# A nanobody against a Bacteroidota dehydrogenase

A tyrosine near the end of the target chain offers a binder both an aromatic ring to lean on and a hydroxyl for hydrogen bonding. It belongs to a dehydrogenase from Bacteroidota, possibly represented here by a single domain.

Target: MFLMFGLSNDNTQSEIEQINSVLYDYIEGTANGEPDRLKRAFHKDFNLYFVKEDSLQVWSGKQYVANVKQGQKSNRIGKVLSIDYEGDAAVAKIEILMPARKRIYTDYLMLLKLNGNWKIIHKSFTFKNYPE

Starting nanobody: QVQLQESGGGLVQAGGSLRLSCVASGRIPSDTAFVWFRQAPGKERKFVAAIWDGRTAYAESVKGRFTISRDNAKNTVHLQMNSLKPEDTAVYYCHSYNAGLNTSYWGKGTQVTVSS

The predicted pose of the binder on its target:
């Protein structure tokens, strides 16, 4: 009997598709200036975290979303590299190309499923220079 | 080992069209990103258009005039350039990047010259 096989087949596809949709609301919402997609993707208590000069920096998630202007496109393109989840918790790795700024960003996102909806609650990120 | 070769450049009058091609000579995974850059004399290399996993992005100066596409069967990326302007004059470079393989390749460039 493969009880695990039946459960993982149906639930895994549905949850992965839901998580992926939230991640592309973030990716495309920032690329195309779509604030309502960002409000769907991010939890209200979401923040961003990164290292600058060996110190932790924390950017307000609320301000990050508010800074996205309706209809203002940016020179970025992104892709989900991996998703891993268990129950109501998930982690995703995303890469964002910003060729005009000559940078490549890597995002590590954490998501929780809250009231039936996946929400991004945390973003840690770093970048490297575009390859020469 | 991958090599990228651009073609399709040339001299064209303002308002005209050109179609650039970038052909890869080795195995390129389907999840590879492709980016067109251009460089005018004496200026920095600038982003033109990108395609990754069927998604596209364009510099504001070319949006609505240029279209990037990829033909996976032929390992080829295209840049259709319509309504060309003299300010589009540059050497156009094809660039590929694959995150999983951590590989990056540049083509040698193709000249586009738009006369008024």
């Amino acid at each position: 009997m493969f009880l695990m096989f039946g459960l993982s087949n149906d639930n895994t596809q549905s949850e992965i598709e839901q998580i992926n949709s939230v991640l592309y609301d973030y990716i495309e919402g920032t690329a195309n200036g779509e604030p309502d997609r960002l409000k769907r993707a991010f939890h209200k208590d979401f923040n961003l975290y990164f290292v600058k000069e060996d110190s932790l920096q924390v950017w307000s998630g609320k301000q990050y979303v508010a800074n996205v202007k309706q209809g203002q496109k940016s020179n970025r393109i992104g892709k989900v590299l991996s998703i891993d989840y268990e129950g109501d918790a998930a982690v995703a790795k995303i890469e964002i190309l910003m060729p005009a700024r000559k940078r490549i960003y890597t995002d590590y996102l954490m998501l929780l499923k809250l009231n039936g909806n996946w929400k991004i609650i945390h973003k840690s990120f770093t970048f490297k220079n575009y390859p020469e | 080992q991958v090599q990228l070769q651009e073609s399709g450049g040339g001299l064209v009058q303002a308002g005209g069209s050109l179609r650039l091609s970038c052909v890869a000579s080795g195995r390129i995974p389907s999840d590879t990103a492709f980016v067109w850059f251009r460089q005018a004399p004496g200026k920095e290399r600038k982003f033109v258009a990108a395609i990754w996993d069927g998604r596209t992005a364009y510099a504001e100066s070319v949006k609505g005039r240029f279209t990037i596409s990829r033909d996976n069967a032929k390992n080829t990326v295209h840049l259709q350039m319509n309504s060309l302007k003299p300010e589009d004059t540059a050497v156009y470079y094809c660039h590929s990047y694959n995150a999983g393989l951590n590989t990056s390749y540049w083509g040698k460039g193709t000249q586009v010259t738009v006369s008024s």

All structures and binding changes come from a model's predictions, not from experiments. Numbering runs sequentially along each chain, without an antibody numbering scheme. Each trial makes substitutions in the baseline, the best nanobody so far.

## CDR2, CDR3 and the central strands

Q: Trial 1 combines p.Ile51Val, p.Arg55Ser and p.Asn102Glu. Ile51 grazes target Ile77, and Asn102 grazes target Lys128. Arg55 rests against target Tyr24 and Ile77 and forms a salt bridge with Glu28. What happens?

A: Predicted binding is reduced, and no reliable pose emerges. Serine cannot keep the salt bridge, but no single substitution can be blamed.

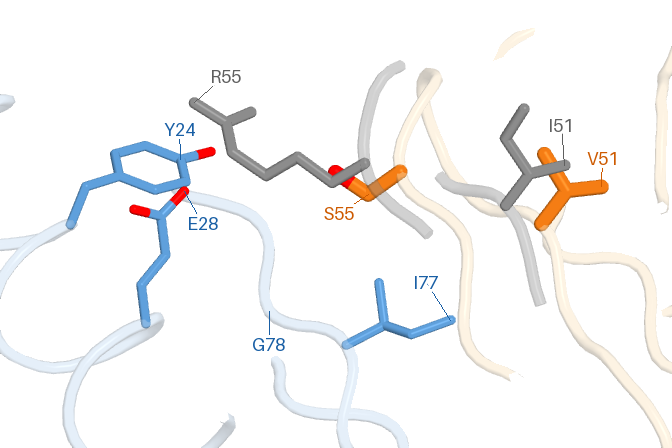
Substitutions p.Arg55Ser and p.Ile51Val, with old side chains gray, new ones orange and target Tyr24, Glu28, Ile77 and Gly78 blue. In every panel, a dashed line is a polar contact in that particular model; a bond that most other predictions lack is treated as absent in the text.

Q: Trial 2 makes p.Ala50Ile, enlarging a CDR2 residue that just reaches target Ile77. How does it fare?

A: The calculation disfavors it, leaving the placement uncertain. The branched side chain may not fit these surroundings.

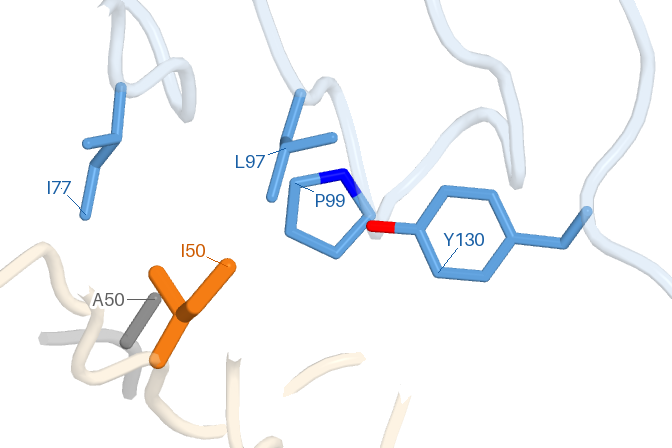
Substitution p.Ala50Ile with target Ile77, Leu97, Pro99 and Tyr130.

Q: Trial 3 joins p.Arg55Tyr, p.His95Val and p.Tyr97Asn. Arg55 pairs with target Glu28, and His95 contacts and hydrogen-bonds to target Tyr130. Tyr97 hydrogen-bonds to target Glu95 and lies against Leu97, Ile104 and Pro131. What follows?

A: Predicted binding is reduced, with no dependable pose. Altering several polar anchors together plausibly costs too much.

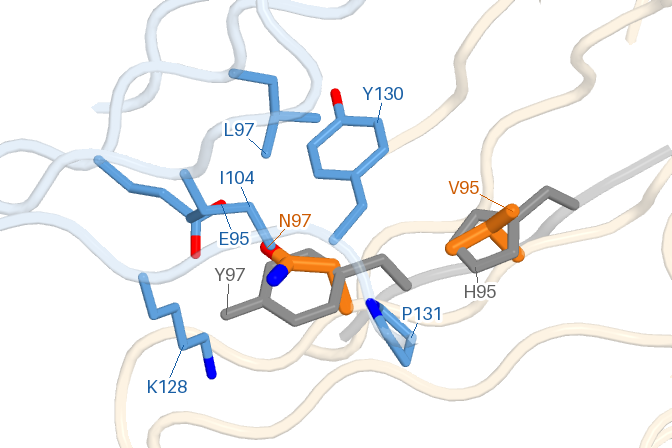
Substitutions p.Tyr97Asn and p.His95Val with target Glu95, Leu97, Ile104 and Tyr130.

Q: Trial 4 adds a charge with p.Ala57Glu, where alanine brushes target Arg76 and Ile77. What is the effect?

A: It is disfavored by the calculation, which cannot place the nanobody with confidence. A carboxylate may be uncomfortable beside hydrophobic Ile77, despite the nearby arginine.

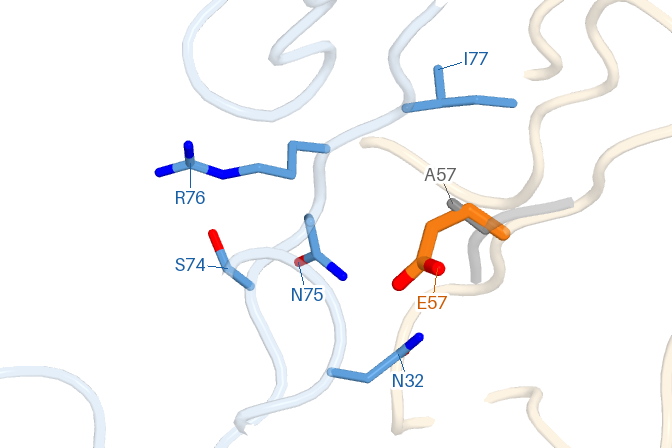
Substitution p.Ala57Glu with target Asn75, Arg76 and Ile77.

Q: Trial 5 brings p.Val35Ile, p.Arg55Lys and p.Tyr97Gly. Val35 skims target Pro99 and Tyr130, Arg55 pairs with target Glu28, and Tyr97 bonds to target Glu95. How do they do?

A: Predicted binding is reduced and the pose is unsettled. Removing the tyrosine ring seems the harshest change, though it is not isolated here.

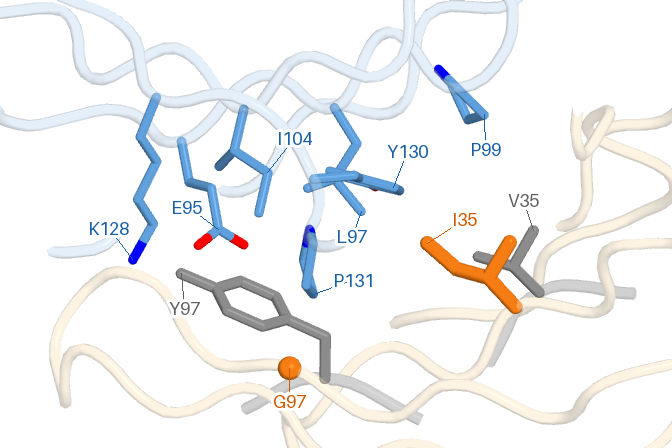
Substitutions p.Tyr97Gly and p.Val35Ile with target Glu95, Leu97, Pro99 and Tyr130.

Q: Trial 6 makes only p.Arg55Gly, removing the side chain that meets target Tyr24, Glu28 and Ile77. What results?

A: The calculation disfavors it and finds no trustworthy pose. Arginine's charge and reach probably help anchor CDR2, although glycine could also loosen the loop. The starting design remains the baseline.

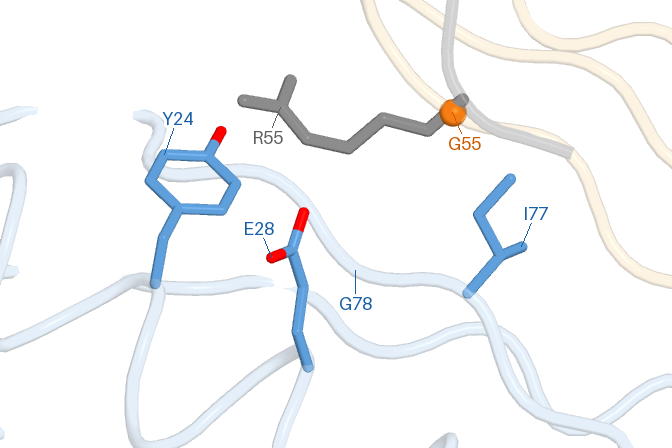
Substitution p.Arg55Gly, laid onto the earlier design's pose, with target Tyr24, Glu28 and Ile77.

## The loops around target Lys73 to Leu81

Q: Trial 7 makes p.Asn98Val in CDR3, where asparagine has no lasting contact with the target. What happens?

A: Predicted binding is improved, and this becomes the baseline. Valine makes no lasting contact either, so it may act through loop shape. Binder Arg45 and Trp106 gain backbone-mediated hydrogen bonds to target Lys102 and Pro131, respectively. Binder Tyr97 trades target Pro131 for Lys128, and binder His95 loses its hydrogen bond.

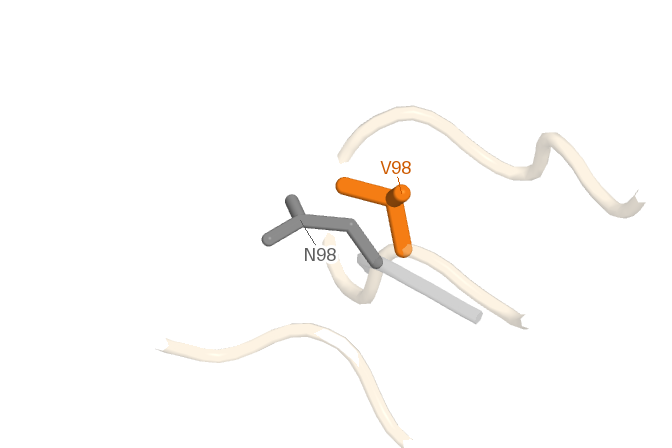
Substitution p.Asn98Val, with no target residue close enough to draw.

Q: Trial 8 makes p.Tyr58Trp in CDR2, where tyrosine lightly touches target Asn75. How does it compare?

A: Predicted binding is essentially unchanged, so the baseline stays. Tryptophan reaches target Lys73, but binder Trp106 loses its bond to target Pro131, perhaps cancelling the gain.

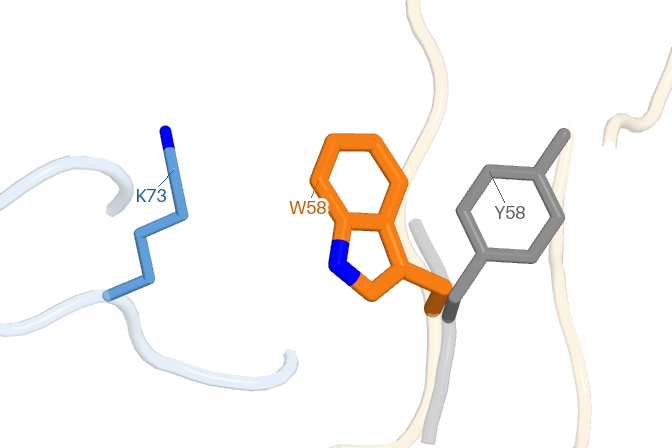
Substitution p.Tyr58Trp with target Lys73.

Q: Trial 9 makes p.Ala99Tyr in CDR3, where alanine sits against target Leu81. What is the outcome?

A: The calculation favors it, and it is carried forward. Tyrosine keeps Leu81, spreads over target Lys79, Glu95 and Leu97, and hydrogen-bonds to the backbone of Ile77. It likely fills space that alanine leaves empty. Neighbors adjust, with binder Trp52 now bonding to the backbone of target Gly78.

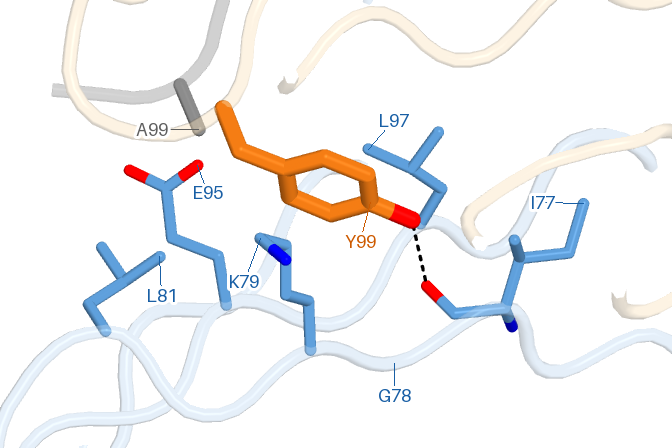
Substitution p.Ala99Tyr with target Ile77, Lys79, Leu81, Glu95 and Leu97.

Q: Trial 10 makes p.Trp52Leu in CDR2. Besides that Gly78 bond, the tryptophan leans on target Ice-free Ile77. What follows?

A: Predicted binding is improved, giving a new baseline. Leucine contacts target Ile77 and Lys79, while binder Arg55 leaves target Tyr24 and takes over the bond to Gly78. Removing the bulky indole may let the loop settle against the strand.

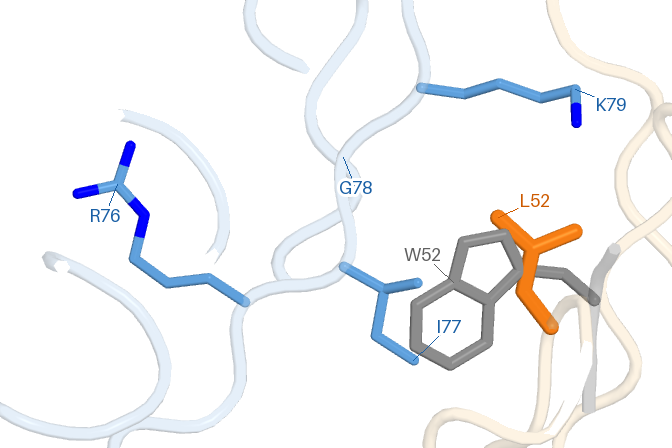
Substitution p.Trp52Leu with target Ile77, Gly78 and Lys79.

## CDR3 and the target's C-terminal stretch

Q: Trial 11 makes p.His95Asp, where histidine now touches target Tyr130 without a hydrogen bond. How does it fare?

A: It is favored by the calculation and kept. Aspartate holds the contact and restores a hydrogen bond, probably because a carboxylate is a good acceptor for the tyrosine hydroxyl. Binder Tyr97 also exchanges target Leu97 for Tyr130.

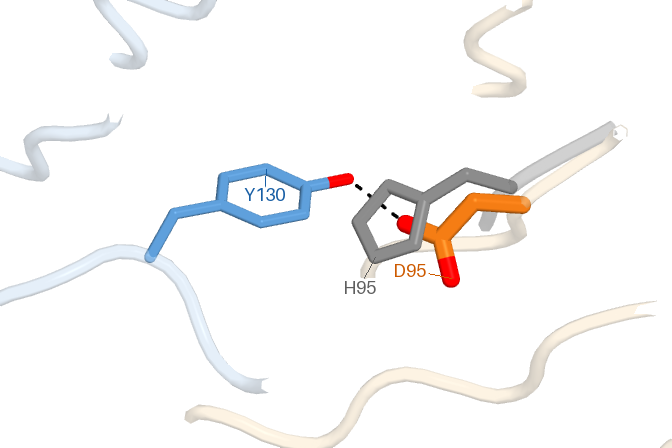
Substitution p.His95Asp with target Tyr130.

Q: Trial 12 makes p.Asn102Glu alone, where asparagine lies against target Lys128. What happens?

A: Predicted binding is sharply reduced. Glutamate forms a salt bridge with Lys128, but the pose shifts. The new contact does not explain the loss, and an attractive charge pair evidently guarantees little.

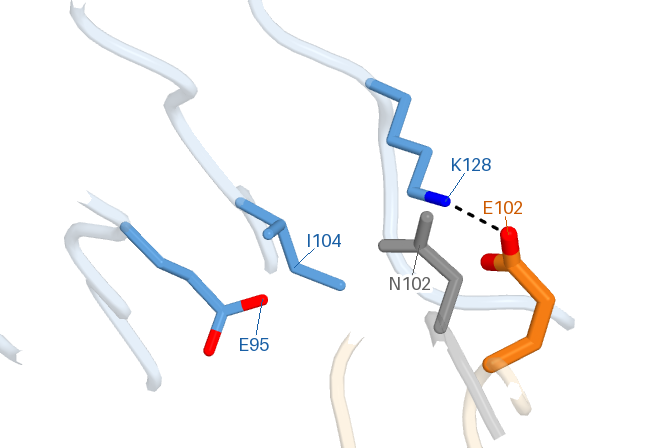
Substitution p.Asn102Glu with target Glu95, Ile104 and Lys128.

Q: Trial 13 makes p.Tyr97Val. The tyrosine hydrogen-bonds to target Glu95 and contacts Ile104, Tyr130 and Pro131. What is the effect?

A: The calculation strongly disfavors it. Valine touches target Leu97, Ile104 and Tyr130 but loses Glu95 and Pro131. The position appears to need tyrosine's length and hydroxyl, consistent with the asparagine and glycine variants.

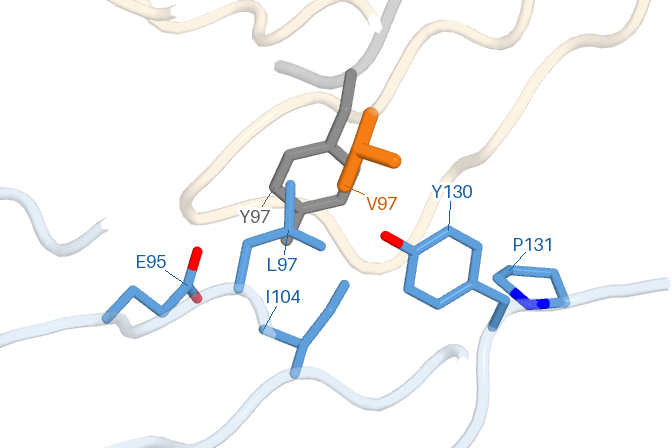
Substitution p.Tyr97Val with target Glu95, Leu97, Ile104, Tyr130 and Pro131.

## The loops facing target Ile77 and Lys128

Q: Trial 14 makes p.Leu52Tyr, where leucine meets target Ile77 and Lys79. How does it compare?

A: Predicted binding is about the same, and leucine stays. Tyrosine touches the same residues, suggesting that a ring smaller than tryptophan's is tolerated. Binder Ala57 gains target Asn75, while binder Asp53 loses a salt bridge with target Lys79.

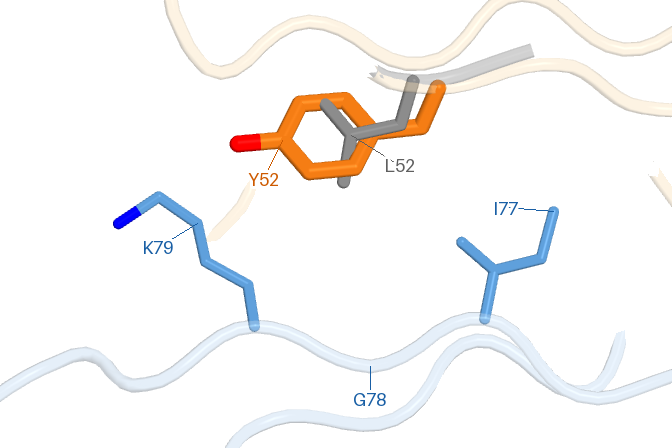
Substitution p.Leu52Tyr with target Ile77, Gly78 and Lys79.

Q: Trial 15 combines p.Pro29Ser, p.Ala50Ile and p.Asn102Glu. Pro29 in CDR1 has no stable target contact, Ala50 grazes target Ile77, and Asn102 touches target Lys128. What results?

A: Predicted binding is improved, and all three are kept. Isoleucine nestles against target Ile77, Leu97 and Pro99. Glutamate contacts target Ile104 and pairs with Lys128, despite the like charge of nearby Glu95. Serine makes no stable contact. The isoleucine and glutamate were each disfavored alone, so context seems to matter, but none of the three can take individual credit.

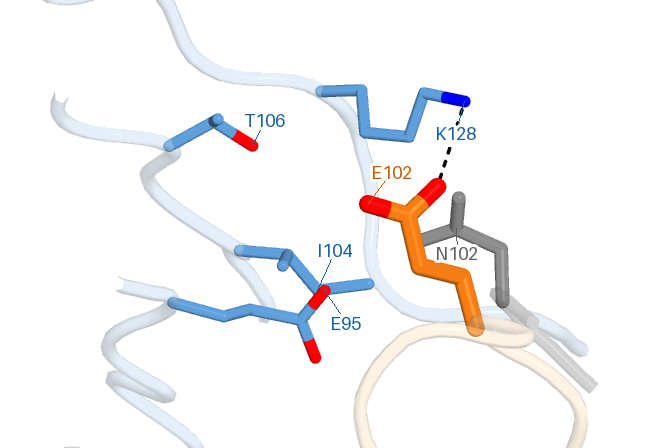
Substitution p.Asn102Glu with target Glu95, Ile104, Thr106 and Lys128.

## The whole interface

The best design is that of trial 15, with a confidently modelled interface and predicted binding far above the start. It carries p.Pro29Ser, p.Ala50Ile, p.Trp52Leu, p.His95Asp, p.Asn98Val, p.Ala99Tyr and p.Asn102Glu.

Final nanobody: QVQLQESGGGLVQAGGSLRLSCVASGRISSDTAFVWFRQAPGKERKFVAIILDGRTAYAESVKGRFTISRDNAKNTVHLQMNSLKPEDTAVYYCDSYVYGLETSYWGKGTQVTVSS

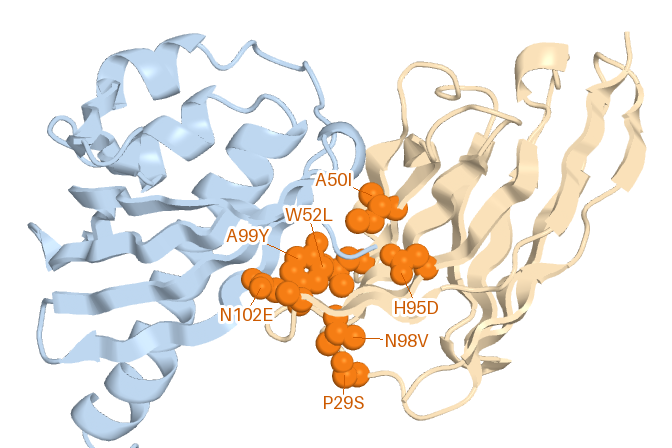
The final complex, with the target pale blue, the binder pale orange and substituted side chains as orange spheres.

The predictions favor tyrosines at binder positions 97 and 99, covering the target's strands and hydrogen-bonding to its Glu95 and Ile77 backbone. They favor aspartate at binder 95 beside target Tyr130, arginine at 55 for target Glu28, leucine or tyrosine at 52 against target Ile77 and Lys79, and valine at the non-contacting 98. Binder Phe37 and Phe47 supply framework contacts with target Tyr130 and Pro99, respectively.

Isoleucine at binder 50 and glutamate at 102 are favored only in combination, alongside serine at 29. The predictions argue against shrinking binder Tyr97, stripping Arg55 of its side chain, placing glutamate at 57, or counting on an added salt bridge alone.